# Redesigning a minibinder for the putative death on curing protein

Target, the putative death on curing protein: MTTPVWINEQDVLAIHERLIFLHGGASGIRDRNLLKSALARPLNFSVYDQQSDIFLLAATYTSGILQNHPFVDGNKRTGFVIGVLFLELNGYKFIANEEDSAQAIISLAEGSLDELGFRLFIEHNSIAT

Starting binder: MRRREYDEDNDDDLIDLMYDLIALGANPDIVVALVWLASRKDPETRRKIVKVLKEELEELKKR

Modelled complex:
């Protein structure tokens, strides 16, 4: 297996709708181009790097959605879920508890943790399957 | 005794797997997202997702 299983725009939209249903908040997307741009980043990394760093790609999904803020609500939760889904589709199991995950996401959103720091958090909390 | 088998090609079985995982303490955001993704993806990706879910179920049963 050399090609990652990618998460596309339609996947993210569907998952976002489900997360809003589960947790509440305003539905809808603020700017679809901001979502497209966030989702292009992991694809671009894989083309230029030649090495698939699954942890970095997962982190890039999360940070791109948080940074670009494409949805009305649920950007933090959607960004986190999409990154974990990518990780778990591509050979790893995410094992961090909810409290540590929430703290890492808040730190990433506030800028006290950068994308590479978030990658490290993912790597340290993942086991190969 | 009732056997709990989940046919990866049966959407009702995937929903049952989802609820069983949540009942055992799996993160509902992740499990719900994986099941909905499985319903939309090609059969190869669906099989990978179901494998992930079944493995987590077995891990949770050990607790």
């Amino acid at each position: 297996m050399t090609t990652p299983v990618w998460i596309n725009e339609q996947d993210v939209l569907a998952i976002h709708e489900r997360l809003i249903f589960l947790h509440g908040g305003a539905s809808g997307i603020r700017d679809r181009n901001l979502l497209k741009s966030a989702l292009a980043r992991p694809l671009n990394f894989s083309v230029y790097d030649q090495q698939s760093d699954i942890f970095l790609l997962a982190a890039t999904y999360t940070s791109g959605i948080l940074q670009n803020h494409p949805f009305v609500d649920g950007n933090k939760r959607t960004g986190f879920v999409i990154g974990v889904l990518f990780l778990e589709l591509n050979g790893y199991k995410f094992i961090a508890n909810e409290e540590d995950s929430a703290q890492a996401i808040i730190s990433l959103a506030e800028g006290s943790l950068d994308e590479l720091g978030f990658r490290l958090f993912i790597e340290h909390n993942s086991i190969a399957t | 005794m009732r056997r709990r088998e989940y046919d990866e090609d049966n959407d009702d079985d995937l929903i049952d797997l989802m609820y069983d995982l949540i009942a055992l303490g799996a993160n509902p955001d992740i499990v719900v997202a994986l099941v909905w993704l499985a319903s939309r993806k090609d059969p190869e990706t669906r099989r990978k997702i179901v494998k992930v879910l079944k493995e987590e179920l077995e891990e949770l049963k050990k607790r």

All structures and binding outcomes here were predicted by computer, not measured.

## Design 1: I30T, A33K, L37F

Against the starting binder, the first running best, I30T, A33K and L37F likely lost heavily on binding. All three sat in the binder's second helix, where I30 had rested against target V81 and V84, A33 against I15 and L85, and L37 against D11. The variant could not be placed reliably, so its contacts were unknown. A long, charged lysine plausibly fitted poorly between two hydrophobic residues, though the other replacements may have contributed.

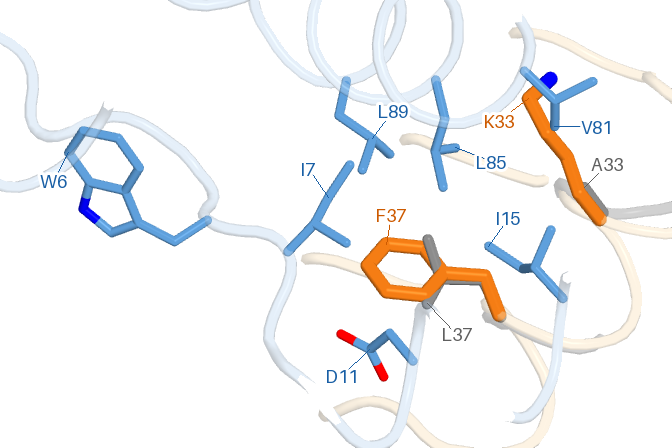
A33K and L37F, with old side chains gray, new ones orange, and target residues including D11, I15 and L85 blue. Here and below, any dashes link polar atoms that lie close in one sampled model; the description keeps to bonds found in a majority of the models.

## Design 2: D29E, A33W, W36Y

With D29E, A33W and W36Y, the predicted interaction suffered badly. Binder D29 had touched target L19, hydrogen-bonded to H23 and formed a salt bridge with R77, while binder W36 had leaned on target R18. No trustworthy complex emerged. Crowding was a reasonable suspicion, since tryptophan needs far more room than the methyl group of A33.

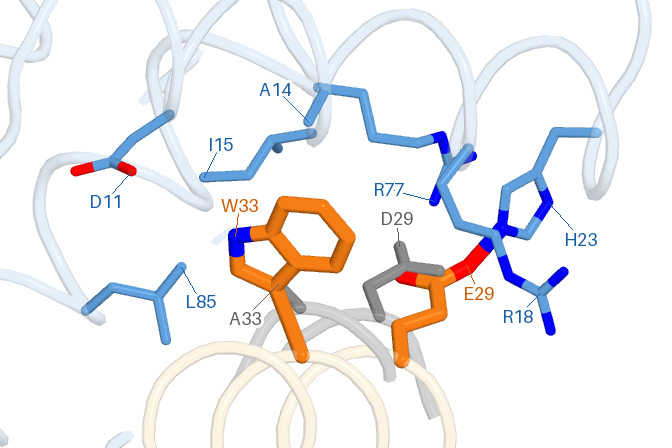
D29E and A33W with target I15, H23, R77 and L85.

## Design 3: D29Y, A33V, T45Y

Together, D29Y, A33V and T45Y were likely very detrimental to binding relative to the running best. The binder gave up the carboxylate that had paired with target R77, acquired a branched side chain at 33, and took on a large ring in its third helix where T45 had grazed target V5. The binding geometry was too uncertain to separate these effects.

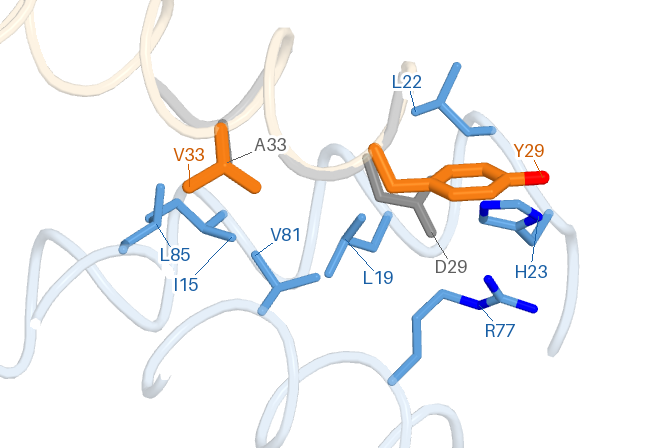
D29Y and A33V, overlaid on the earlier design's pose, with target I15, H23, R77 and L85.

## Design 4: I30Q, I49L, V52I

Against the running best, I30Q, I49L and V52I likely lost on binding. In the binder's third helix, L49 still met target L89 and I52 still only brushed E88. Binder Q30, however, kept target V84 and lost V81, and a new contact between binder L37 and target L85 did not rescue the design. A polar amide probably suited the two valines less well than isoleucine had.

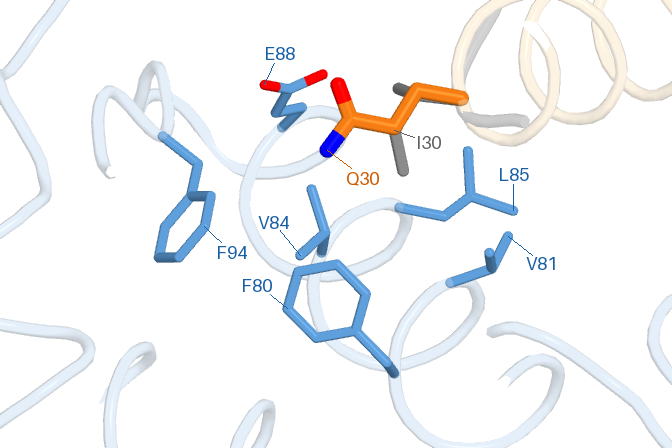
I30Q with target F80, V81, V84 and L85.

## Design 5: I30T, R40E, E56S

The modelled interaction between the target and the I30T, R40E, E56S variant suffered. Binder T30, like glutamine before it, reached target V84 but not V81. Binder E40 lost the arginine's contact with target A14, and S56 made a hydrogen bond to target K93 in place of a salt bridge. Binder N27 gained a hydrogen bond to target E98. The repeated loss of V81 suggested that position 30 needed a substantial hydrophobic side chain, although neither design changed it alone.

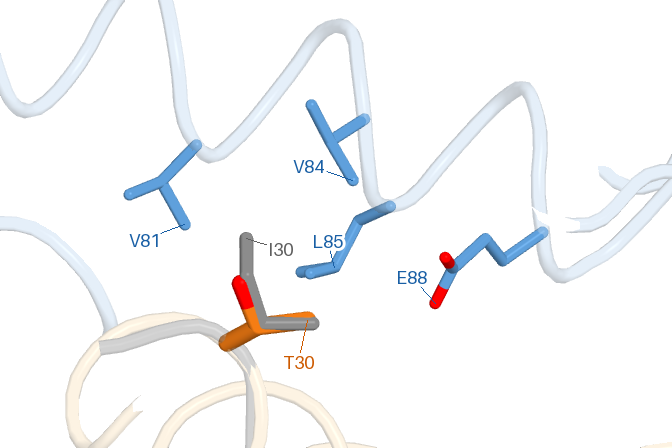
I30T with target V81, V84, L85 and E88.

## Design 6: N27D, A33T, I49L

N27D, A33T and I49L were likely highly detrimental to binding. No dependable arrangement was found for the complex. Threonine may have been too bulky or polar for the spot beside target I15 and L85. The binder's loop residue N27 had also lain at the fringe of target E98, where an aspartate could have been repelled.

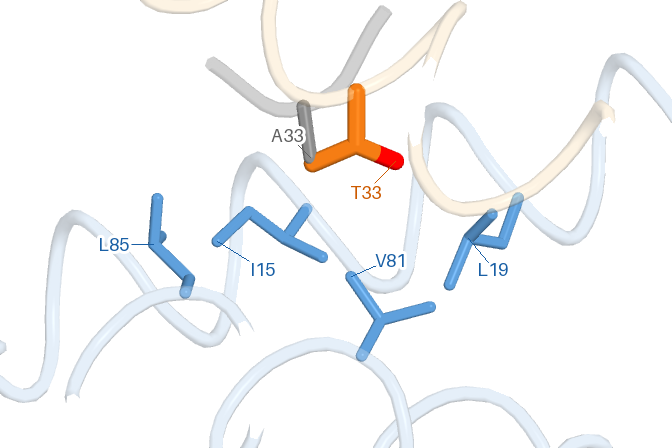
A33T with target I15, L19, V81 and L85.

## Design 7: W36K, K48F, I49F

Against the running best, W36K, K48F and I49F likely lost by a wide margin. Binder W36 had lain against target R18, K48 against V5, and I49 against L89; what their replacements touched could not be established. Lysine might have repelled R18, or the two new rings might have crowded the third helix, but both ideas remained conjecture.

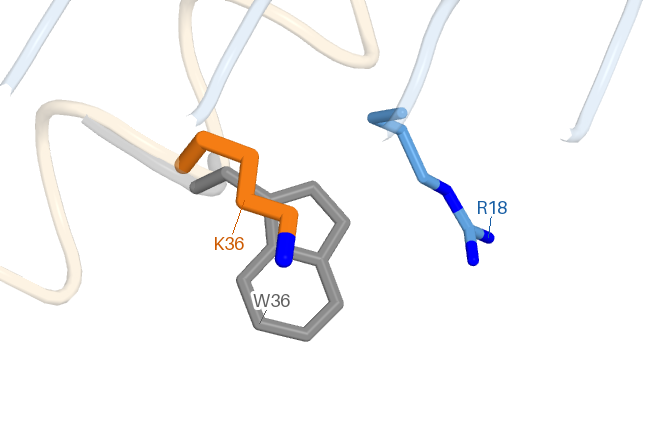
W36K with target R18.

## Design 8: V32I, W36Y, V52K

With V32I, W36Y and V52K, the predicted interaction benefited, and this design became the running best. Binder I32 retained target R18 and L22, while the ring at 36 shifted from R18 to D11, A14 and I15. Where valine had hardly reached target E88, the longer K52 lay along it and hydrogen-bonded to the backbone of target Y92. Binder L37 also picked up target L85 and L89.

Lysine suits an acidic neighbour and a backbone carbonyl, but the gain belonged to the three replacements jointly. W36Y had also appeared in design 2, a reminder that a poor combination does not condemn each of its members.

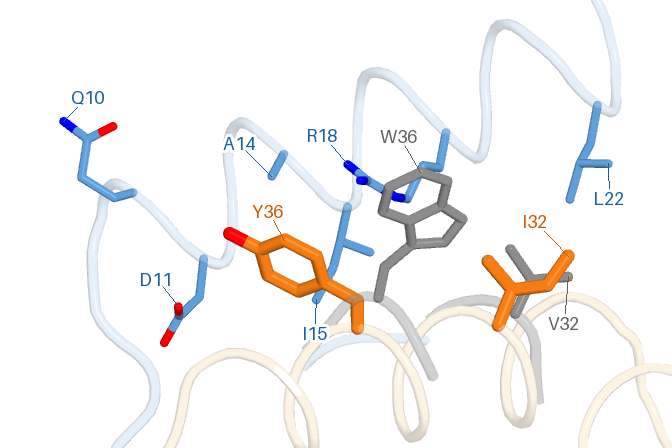
W36Y and V32I with target D11, A14, I15, R18 and L22.

## Design 9: R2S, K41R, E56L

R2S, K41R and E56L were likely neutral for binding relative to the new running best, which was retained. Binder position 2 had no lasting contact either way. In the binder's loop, R41 reproduced lysine's salt bridge with target D11 and hydrogen bond to the W6 backbone. L56 gave up the salt bridge with target K93, suggesting that this pairing was dispensable. Elsewhere, binder D29 gained target V81 and binder I32 lost L22.

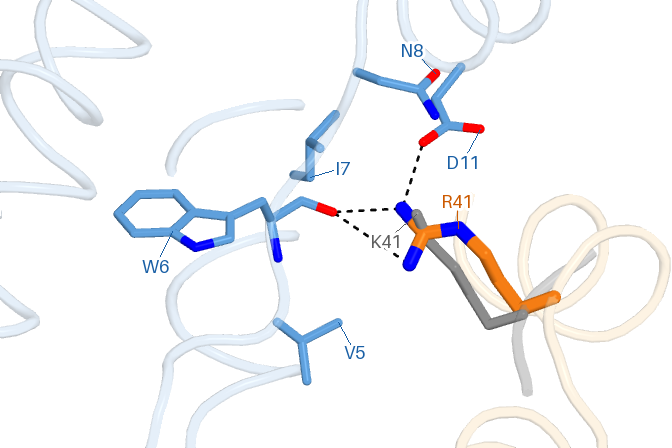
K41R with target W6 and D11.

## Design 10: A33R, L37F, K52A

Against the running best, A33R, L37F and K52A likely lost severely on binding. The variant had no credible docked position. It put a long, charged residue where alanine had fitted against target I15 and L85, and a rigid ring where leucine had spanned D11, L85 and L89. It also removed the lysine that had reached target E88 and Y92. Any of these could have hurt, though enlarging position 33 had again accompanied a large loss.

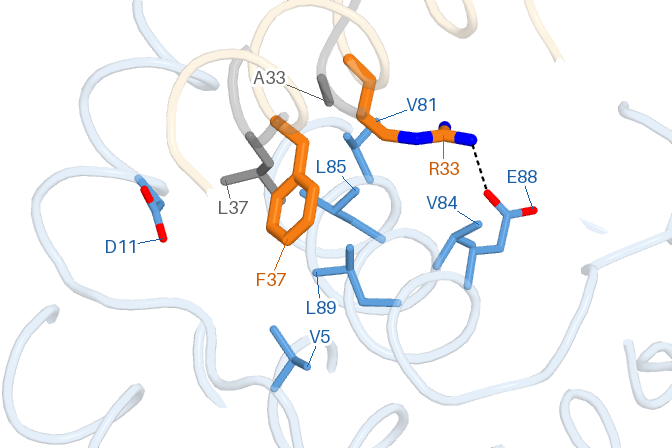
A33R and L37F with target D11, V81, L85 and L89.

## Design 11: E44K, E56Y, K61E

The computed interaction with the E44K, E56Y, K61E variant was essentially unaffected, so the running best stood. Binder positions 44 and 61, in the third helix, made no persistent contact before or after their charges were reversed. Y56 rested against target K93 in place of the salt bridge, again implying that an acid was optional there.

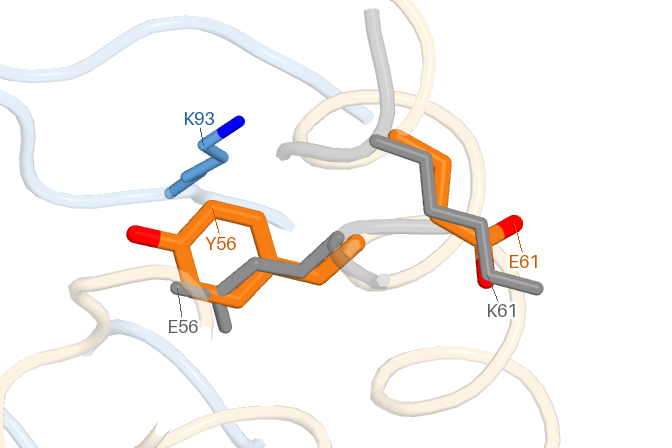
E56Y and K61E with target K93.

## Design 12: I30L, I32L, Y36R

I30L, I32L and Y36R were likely neutral for binding and were not carried forward. Binder L30 held both target V81 and V84, which the polar replacements had not managed, while L32 kept R18 but lost L22. Binder R36 lay against target A14, I15 and R18, bringing two positive charges close together. Meanwhile binder R40 gained a contact with target Q10 and a salt bridge with D11, which may have offset that repulsion. Positive charge at 36 therefore seemed insufficient by itself to explain design 7.

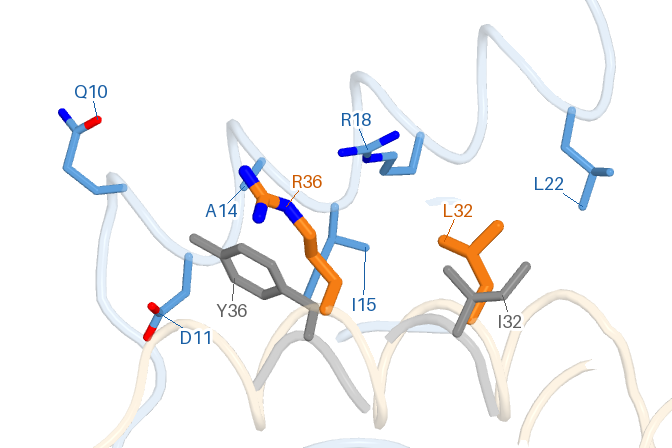
Y36R and I32L with target A14, I15, R18 and L22.

## Design 13: D29A, A33G, E56D

Against the running best, D29A, A33G and E56D likely won on binding, and this design took its place. Binder A29 lost the hydrogen bond to target H23 and the salt bridge with R77, G33 only skimmed target L85, and D56 preserved the salt bridge with K93. Binder L37 gained target I15, while binder K52 came near the similarly charged target K93.

These contacts did not readily explain the gain. Glycine usually destabilizes a helix, but smaller side chains at 29 and 33 may have let this one settle more comfortably against the target.

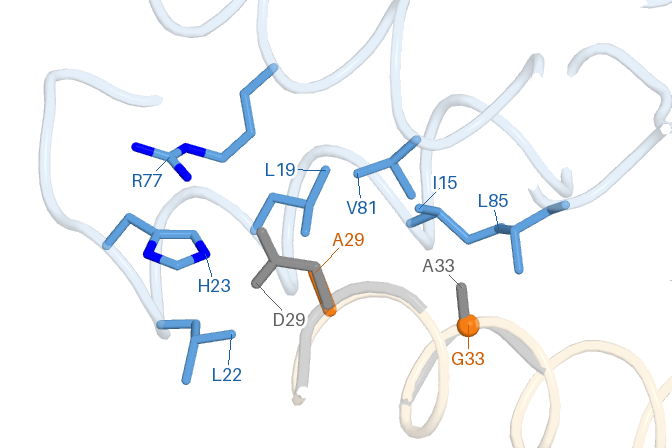
D29A and A33G with target I15, H23, R77 and L85.

## Design 14: A29L, G33N, L37M

With A29L, G33N and L37M, the predicted interaction suffered greatly. Binder L29 met target H23 and N33 met L85, while M37 kept D11, I15 and L89 but lost L85. Binder I32 also lost target R18 and Y36 lost D11, although L34 gained L89 and D56 added packing against K93. Restoring bulk at 29 and 33 may have displaced the helix, and asparagine was probably a poor partner for a leucine.

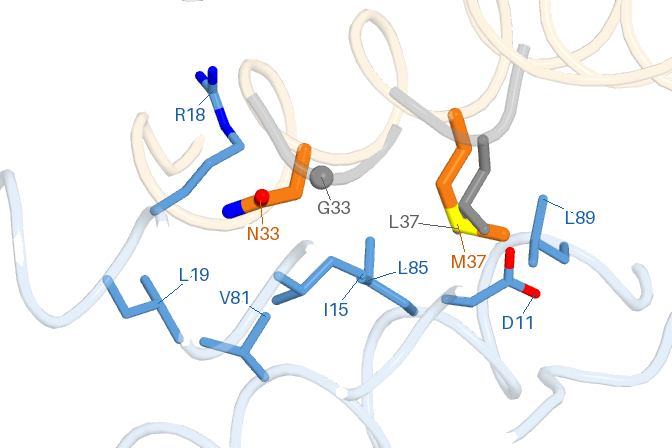
L37M and G33N with target D11, I15, L85 and L89.

## Design 15: P28K, L34A, K41R

P28K, L34A and K41R were likely strongly detrimental to binding relative to the running best. Binder K28 made fuller contact with target L22, A34 nearly let go of L85, and R41 kept lysine's interactions. Other binder contacts shifted: I30 traded target V81 for F80, I32 lost R18 and Y36 lost D11, while N27 gained E98 and R40 gained A14. Since K41R had been tolerated in design 9, the likelier causes were the missing leucine at 34 or the missing proline at the start of the helix.

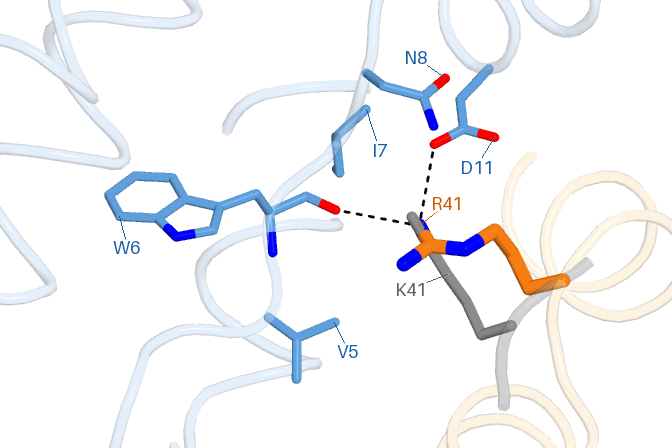
K41R with target V5, W6 and D11.

## Design 16: D12E, A29D, K41R

Against the running best, D12E, A29D and K41R likely tied on binding and were not kept. Position 12, in the binder's first helix, stayed out of steady contact, and R41 again engaged target W6 and D11. Binder D29 touched target L19 and V81 and recovered its bonds to H23 and R77, while binder T45 lost target V5. Restoring those polar bonds brought no evident benefit or cost, hinting that design 13 owed more to A33G or E56D than to D29A.

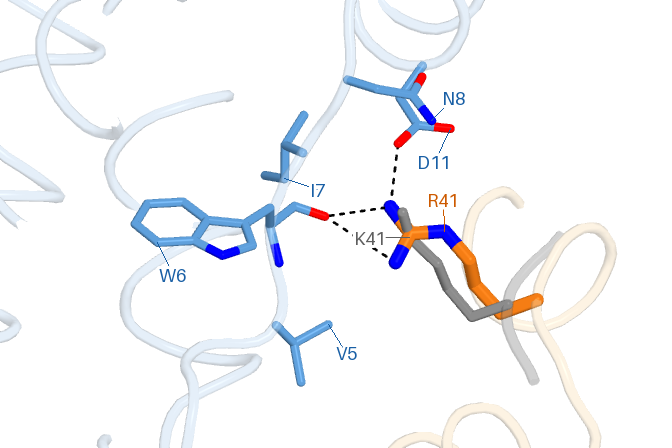
K41R with target W6, N8 and D11.

## The overall best design

Design 13 was the overall best, carrying D29A, V32I, A33G, W36Y, V52K and E56D. It was predicted to bind far better than the starting binder, and its interface was modelled with confidence.

Final binder: MRRREYDEDNDDDLIDLMYDLIALGANPAIVIGLVYLASRKDPETRRKIVKKLKEDLEELKKR

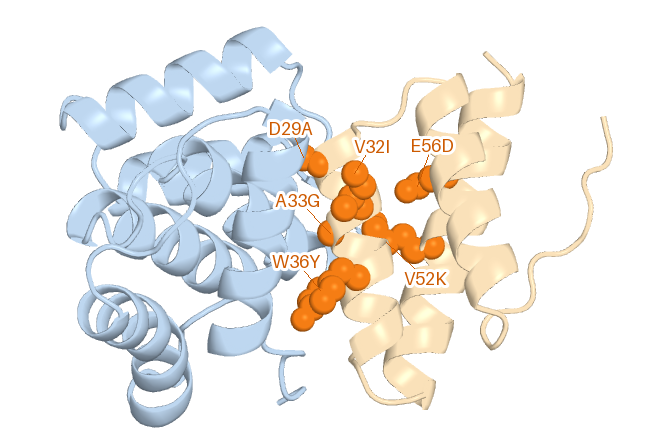
The whole final complex, with the target pale blue, the binder pale orange, and side chains that differ from the start as orange spheres.

## What this target wanted from a binder

The predictions favored a largely hydrophobic second helix lying against target I15, V81, V84, L85 and L89. On the binder, that meant glycine or alanine at 33, isoleucine or leucine at 30, and leucines at 34 and 37. An aliphatic residue at 32 and tyrosine at 36 covered the target helix from D11 to L22, with arginine tolerated at 36 in one combination.

Around this core, the favored binder had lysine or arginine at 41 for target W6 and D11, isoleucine at 49 for L89, and lysine at 52 for E88 and Y92. Salt bridges from binder positions 29 and 56 appeared optional.

Because replacements always came in groups, these preferences were inferences. The clearest thing to avoid was a side chain larger than alanine at 33, which accompanied a large predicted loss every time. The predictions also argued against polar residues at 30 and, less firmly, against trimming L34, replacing P28, or putting phenylalanine at 37, 48 or 49.